Antibody mutations against a PqqD family protein

The target is a PqqD family protein from Entotheonella, and the sequence used may be just one domain of it. The site is a mostly helical surface, with a nonpolar patch bordered by charged side chains. The binder is an antibody Fv.

Target sequence: MKNETFILQPESRLCRSDRILTQQADDTMILLSIHSGQYYELNEVGHCVWELCDGTKRVDEMIAMVCATYEAPAEVIRADVMTLLQDLIEEKLLFLAEVP

Starting binder: VH: DVQLQESGPSLVKPSQTLSLTCSVTGDSISDGVWSWIRKFPGNRLEYMGYVFYADTTAYNPSLKSRISITRDTSKNQYYLDLNSVTTEDTATYYCANFSRGYWGQGTLVTVSA VL: DIVLTQSPATLSVTPGNSVSLSCRASQSVSFDLHWYQQKSHESPRLLIKAATTRMSGIPSRFSGSGSGTDFTLSINSVETEDFGMYFCQQLFSPNFTFGGGTKLEIK

Structure prediction before any mutation:
């Protein structure tokens, strides 16, 4: 069993990159990476998670906040949030916040 | 039909521990965020904290030294323990699951000698 | 802690008229702001979640708007059953604070 380059931990905190343009259209948020030129679409829950990534919240806290807001099963929310966060980190739209 | 019902003593003496039970029927507490809230005289609502999957918790910082929220998924119940109560802890206590809009009926707890 | 300030504290209205209730947050809560109604001797009832999403069974005369720090609950054509307390709550930060409430009463 190998740990790949990056495994997101429940206690991790995440910051948004400042090299992203955002635009909200109805019930979706669009992120444009200035470096790659690629677009990313976030639904309402994805937008909620994106806003929570302000460097002050742990991943496990963010999952709890999403579960307090939305009715979907907690296991589904956790899986979807973890996948989204990993994808956004891989695309360099999110970074680990430094732990003091 | 999902129902939350608070139970416990209606009168507690100062310095004792206030212990309440929320019994949930019609849904499983192993899923979701299960919270305690209290309403003081004068209609002020105060969030107290939650218990979540894997028994993780978060508490109101003003209560953090005195509060414990736990659950027993086999009984489908979760609990509030508030230590070292004073008359300022007199309130109506609610259990709730916010995402689904479920609230218990509330139970008035009076702290008095 | 995020402080939610509701205004006005009391709003007197004649049934049939429309009203707007304000909730302001001390810092951004994005759209994670929720509105409750509480009538005397009842538990709070969730009206609007995530600033704008009306819950099932809530009459269409209720609507929510706003994001960030400034939020509004609108009630078009108030009915006598609408009188009571209204609270906002944020779920953006773990101490999920409530506003002080607005009492909607008959004029």
């Amino acid at each position: 069993m190998k740990n790949e380059t990056f495994i997101l931990q429940p206690e991790s905190r995440l910051c948004r990159s400042d090299r992203i343009l955002t635009q909200q259209a109805d019930d979706t948020m669009i992120l444009l990476s200035i470096h790659s030129g690629q677009y990313y679409e976030l639904n309402e829950v994805g937008h909620c998670v994106w806003e929570l990534c302000d460097g002050t919240k742990r991943v496990d806290e963010m999952i709890a906040m999403v579960c307090a807001t939305y009715e979907a099963p907690a296991e589904v929310i956790r899986a979807d949030v973890m996948t989204l966060l990993q994808d956004l980190i891989e695309e360099k739209l999110l970074f680990l916040a430094e732990v003091p | 039909d999902v129902q939350l019902q608070e139970s416990g003593p209606s009168l507690v003496k100062p310095s004792q521990t206030l212990s309440l039970t929320c019994s949930v029927t019609g849904d499983s507490i192993s899923d979701g965020v299960w919270s305690w809230i209290r309403k003081f005289p004068g209609n002020r609502l105060e969030y107290m904290g939650y218990v979540f999957y894997a028994d993780t918790t978060a508490y109101n910082p003003s209560l953090k030294s005195r509060i414990s929220i736990t659950r027993d998924t086999s009984k489908n119940q979760y609990y509030l323990d508030l230590n070292s109560v004073t008359t300022e802890d007199t309130a109506t206590y609610y259990c709730a699951n916010f995402s689904r809009g479920y609230w218990g009926q509330g139970t008035l707890v009076t702290v008095s000698a | 802690d995020i402080v939610l300030t509701q205004s006005p504290a009391t709003l007197s209205v004649t049934p049939g008229n429309s009203v707007s209730l304000s909730c302001r947050a001390s810092q951004s809560v994005s759209f994670d702001l929720h509105w409750y109604q509480q009538k005397s001797h009842e538990s709070p009832r969730l009206l609007i979640k995530a600033a704008t999403t009306r819950m099932s069974g809530i009459p269409s005369r209720f609507s929510g708007s706003g994001s960030g720090t400034d939020f509004t609950l609108s009630i078009n054509s108030v009915e006598t059953e609408d009188f009571g307390m209204y609270f906002c709550q944020q779920l953006f930060s773990p101490n999920f604070t409530f506003g002080g409430g607005t009492k909607l009463e008959i004029k």

Heavy and light chain residues carry the prefixes H: and L:, target residues have none, and numbering is sequential along each chain. All structures and effects described here come from a structure prediction model, with no binding measured. Each variant is compared with the reference, the best design so far, which at first is the starting binder.

What happens with H:D31N and L:F31K? Computed binding goes down sharply. In the reference, H:D31 in CDR-H1 lies against P73 and A74 and hydrogen-bonds to the A74 backbone, while L:F31 in CDR-L1 rests on H47 and C48. The variant removes a negative charge and swaps a ring for a positive chain. It has no reliable pose, and the effects cannot be separated.

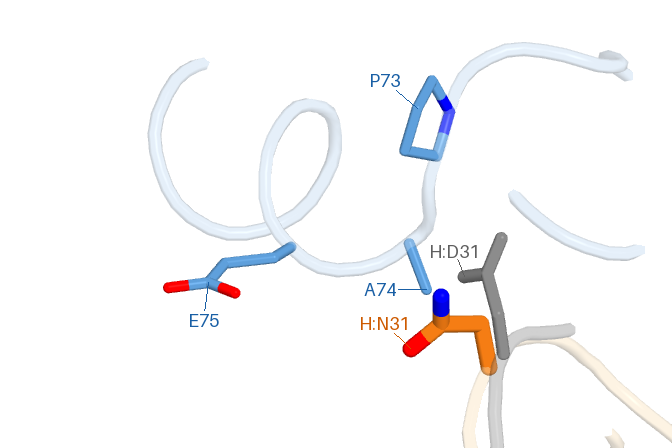
H:D31N near target P73, A74 and E75, overlaid on the reference pose, with the old side chain gray, the new one orange and target residues blue. Throughout, dashed lines are the polar contacts of just the one model drawn; the text goes by what most predictions agree on, which may be fewer bonds.

How do H:D31Y and H:V33L fare? The variant is far less likely to bind, by the model. H:V33, also in CDR-H1, sits against A64, C67 and A68. Both replacements are larger and may crowd this close fit, though the model settles on no arrangement that would show it.

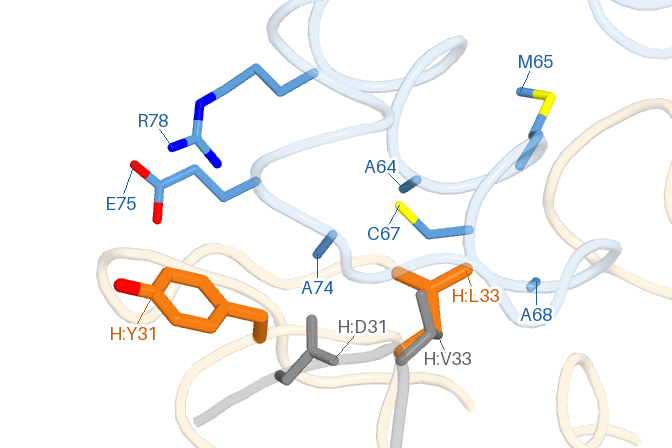
H:D31Y and H:V33L overlaid on the reference pose, near target A64, C67, A68 and A74.

What comes of H:Y53R, H:S99I and L:P94A? They are computed to be strongly unfavorable, and the pose becomes uncertain. H:Y53 in CDR-H2 leans on R78, which could repel an arginine. H:S99 in CDR-H3 hydrogen-bonds to the backbone of C67 and A68, and isoleucine lacks its hydroxyl. Alanine also offers less surface than L:P94 in CDR-L3, which touches M65.

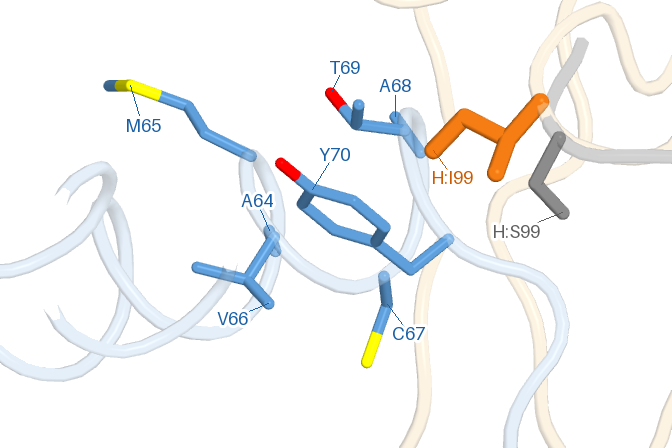
H:S99I overlaid on the reference pose, beside target C67, A68, T69 and Y70.

What is the effect of H:Y53T with L:F92E? The modelled interface deteriorates greatly. H:T53 forms a hydrogen bond to R78, but where the CDR-L3 ring of L:F92 lay across E51, L52 and K57, glutamate only grazes them. L:S30 also loses E51, and L:F31 loses C48. A negative charge beside E51 and the nonpolar L52 plausibly loosens this edge.

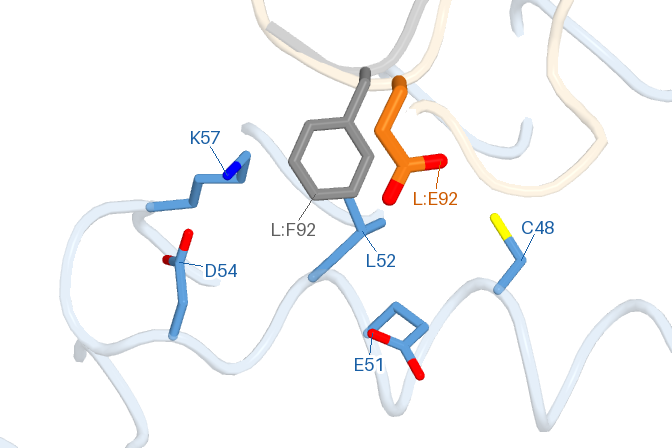
L:F92E with target E51, L52 and K57.

And H:Y50F, H:Y53H and L:F92S? This set is expected to reduce affinity substantially, and its placement is unresolved. It removes the hydroxyl of H:Y50, a CDR-H2 residue against A64, and shrinks the ring beside R78. Serine is probably too small to cover L52 as L:F92 does, but no single cause is established.

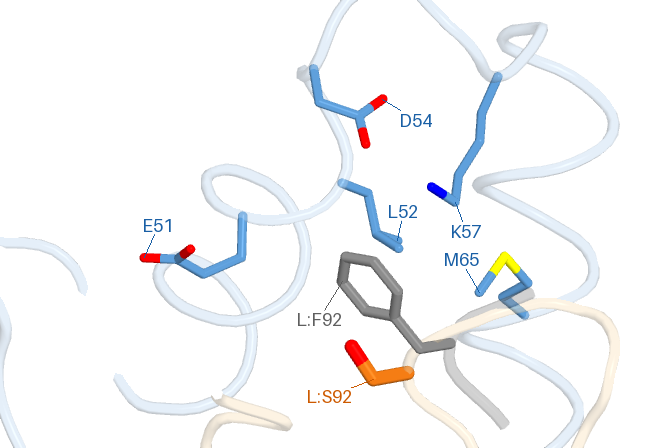
L:F92S near target E51, L52 and K57.

How does the model judge H:Y53R, H:A54G and H:S99I? Computed binding again falls steeply, with no dependable pose. H:A54 has no steady contact with the target, and glycine may make CDR-H2 more flexible. The other mutations recur from an earlier variant, which casts suspicion on that pair without singling out either.

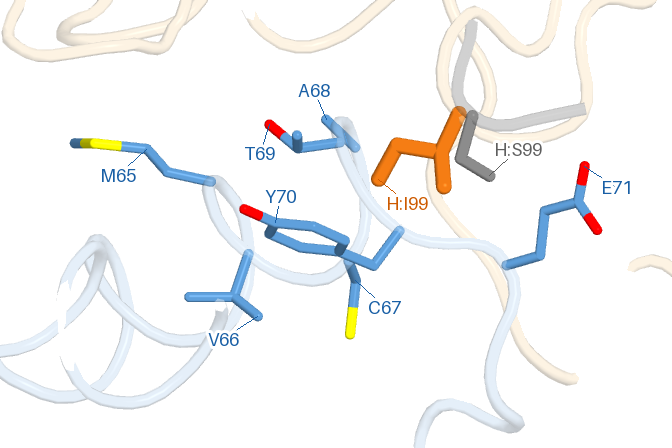
H:S99I overlaid on the reference pose, near target V66, C67, A68 and T69.

What do H:F52Y and L:S30D do? They make binding much less likely, by the model. H:F52 in CDR-H2 nestles against I63, A64 and C67, where an added hydroxyl could be buried without a partner. Aspartate in place of L:S30 in CDR-L1 could repel its neighbour E51. Without a trustworthy pose, both ideas remain inferences.

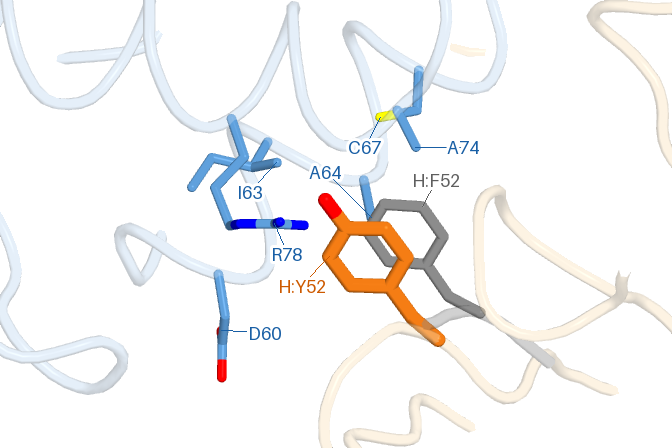
H:F52Y among target I63, A64 and C67.

What about H:G32A, H:Y50E and H:R100I? The combination is computed to be highly unfavorable and cannot be placed with confidence. It adds a methyl where H:G32 skims A74, replaces the ring against A64 with a charge, and removes the positive CDR-H3 side chain beside E71. Any of these could contribute.

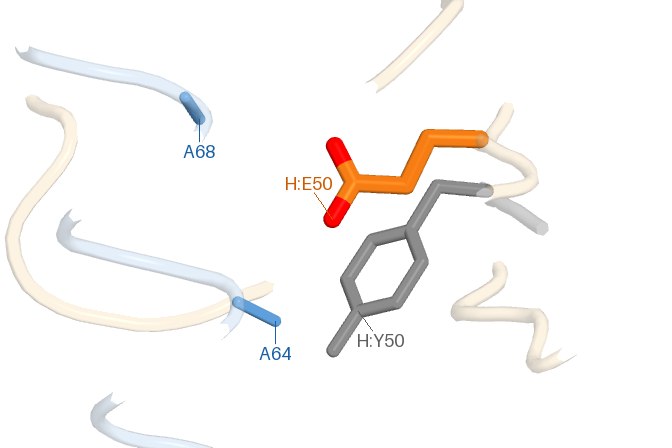
H:Y50E beside target A64 and A68.

Where do H:Y50T and L:S30L lead? The modelled interface deteriorates badly, leaving no clear pose. Threonine may be too short to reach A64 as H:Y50 does, and leucine puts nonpolar bulk next to E51.

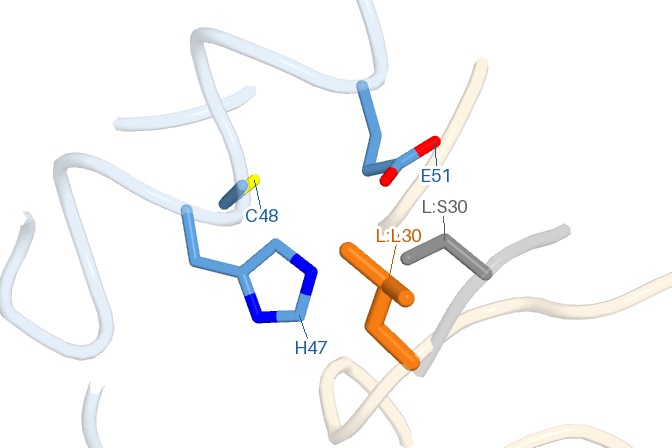
L:S30L near target H47, C48 and E51.

What does H:D31H do alone? It is expected to reduce affinity greatly, and the model no longer docks the binder reliably. Here the loss belongs to one position. Together with the asparagine and tyrosine variants, it suggests that aspartate's charge and compact shape suit the backbone at A74.

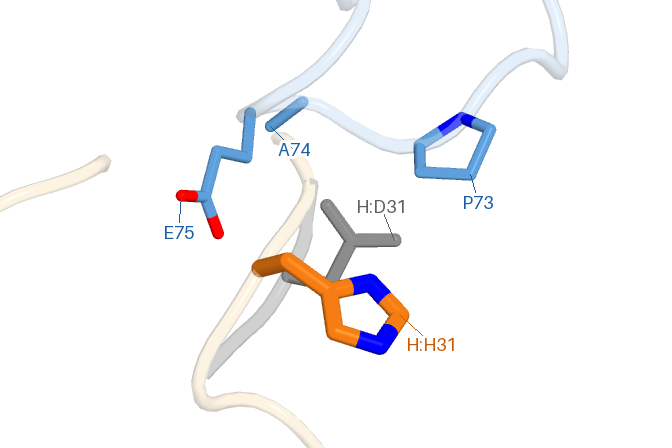
H:D31H overlaid on the reference pose, near target P73, A74 and E75.

How do H:G32N, H:F52W and L:L91R turn out? Computed binding drops a long way, and the pose is in doubt. All add bulk: beside A74, against I63, A64 and C67, and where L:L91 in CDR-L3 meets A68. Crowding or a buried arginine charge could be responsible.

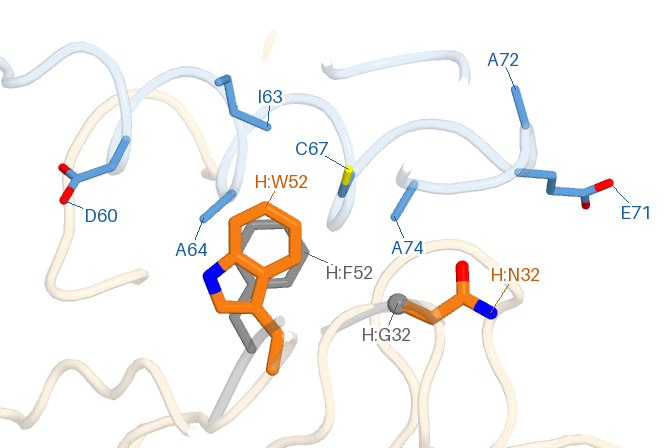
H:F52W and H:G32N overlaid on the reference pose, near target I63, A64, C67 and A74.

What follows from L:S30V? Computed binding is essentially unchanged. Valine touches E51 as serine does, so the hydroxyl seems dispensable. Elsewhere, L:D32 reaches T69 and L:K49 forms a salt bridge with E71, while L:F92 loses K57. The starting binder remains the reference.

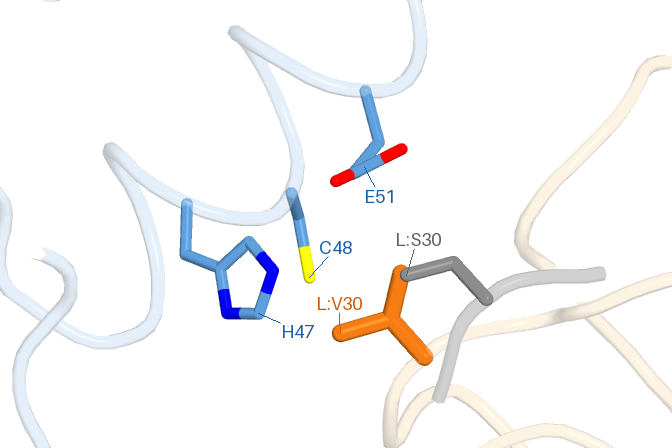
L:S30V beside target H47, C48 and E51.

What results from L:F31K with L:L33F? The modelled interface improves, and this variant becomes the reference. Lysine gives up the ring's contacts with H47 and C48 and only brushes E44 and T69, while L:33 makes no steady target contact before or after. L:H34 gains a hydrogen bond to the A68 backbone, H:D31 gains one to the E75 backbone, and H:T56 meets D60. Meanwhile H:D31 leaves P73, and H:V33 leaves C67 and A68.

The mutated residues' own contacts do not explain the gain, which may reflect a reseating of the binder. Since L:F31K also appears in the first variant, its value seems to depend on what accompanies it.

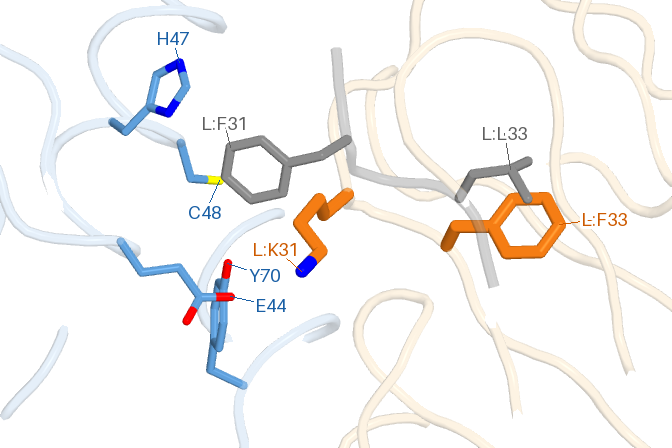
L:F31K and L:L33F with target E44, H47, C48 and Y70.

What do H:Y53D, L:V29I and L:P94T bring? They are expected to enhance affinity, and all are carried forward. H:D53 replaces ring packing on R78 with a salt bridge. Position L:29 in CDR-L1 stays off the target, and L:T94 keeps the contact that proline has with E61 in the reference but loses M65. H:D31 regains P73, H:V33 regains C67 and H:S99 picks up T69, while the E75 and D60 contacts go. Charge pairing is an appealing explanation, though no variant isolates it.

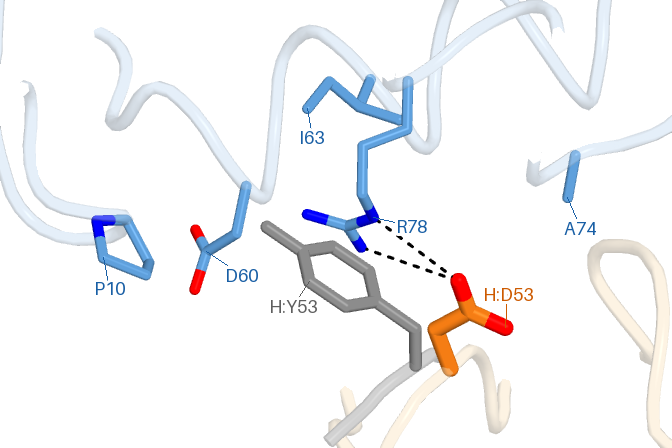
H:Y53D with target D60, I63, A74 and R78.

What is the effect of L:D32M? The variant is more likely to bind, by the model, and becomes the reference. Aspartate at this CDR-L1 position scarcely reaches C48, L52 and T69. Methionine settles against them and against M65 and V66, and L:S30 gains contact with C48. A flexible, uncharged chain apparently fills a hydrophobic hollow that a short acid leaves open.

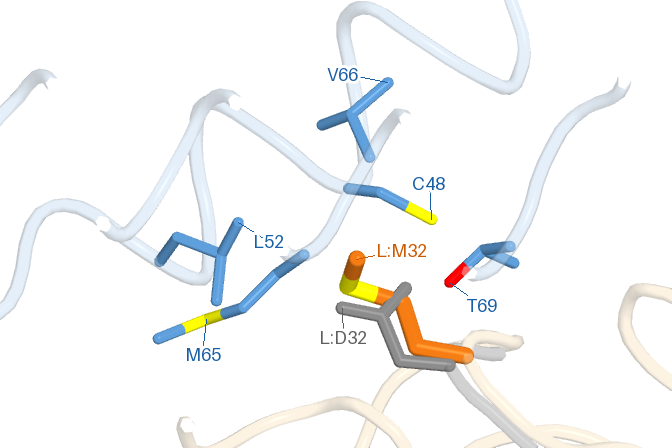
L:D32M among target C48, L52, M65, V66 and T69.

Which design is best overall? It is this last one, carrying H:Y53D, L:V29I, L:F31K, L:D32M, L:L33F and L:P94T. It is computed to be far more favorable than the start, with a confidently predicted interface in which L:K31 forms a salt bridge with E44 and the framework residue L:K49 forms one with E71.

Final binder: VH: DVQLQESGPSLVKPSQTLSLTCSVTGDSISDGVWSWIRKFPGNRLEYMGYVFDADTTAYNPSLKSRISITRDTSKNQYYLDLNSVTTEDTATYYCANFSRGYWGQGTLVTVSA VL: DIVLTQSPATLSVTPGNSVSLSCRASQSISKMFHWYQQKSHESPRLLIKAATTRMSGIPSRFSGSGSGTDFTLSINSVETEDFGMYFCQQLFSTNFTFGGGTKLEIK

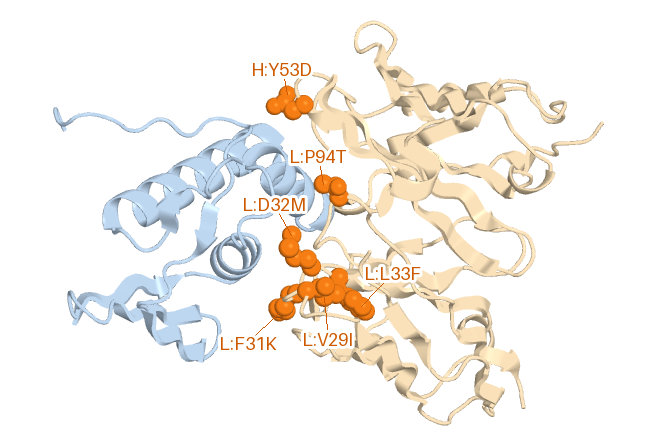
The whole final complex, with the target pale blue, the binder pale orange and side chains that differ from the start as orange spheres.

What does this target want from a binder? The predictions favor nonpolar contact in the middle: methionine at L:32 against C48, L52, M65 and V66, with H:V33, H:Y50, H:F52, L:L91 and L:F96 covering I63 through A68, and L:F92 over L52. They favor small polar residues against the target backbone, namely H:D31 at A74 and H:S99 at C67 and A68. At the rim, they favor opposite charges, with H:D53 facing R78, L:K31 facing E44, and L:K49 and H:R100 near E71.

The best-supported lessons, from single mutations, are to prefer methionine to aspartate at L:32, to avoid histidine in place of H:D31, and that L:30 tolerates valine. More tentatively, since the evidence comes from combinations, the predictions disfavor extra bulk on the central patch, loss of the rings at H:50 and L:92, an acid beside E51 and an arginine facing R78.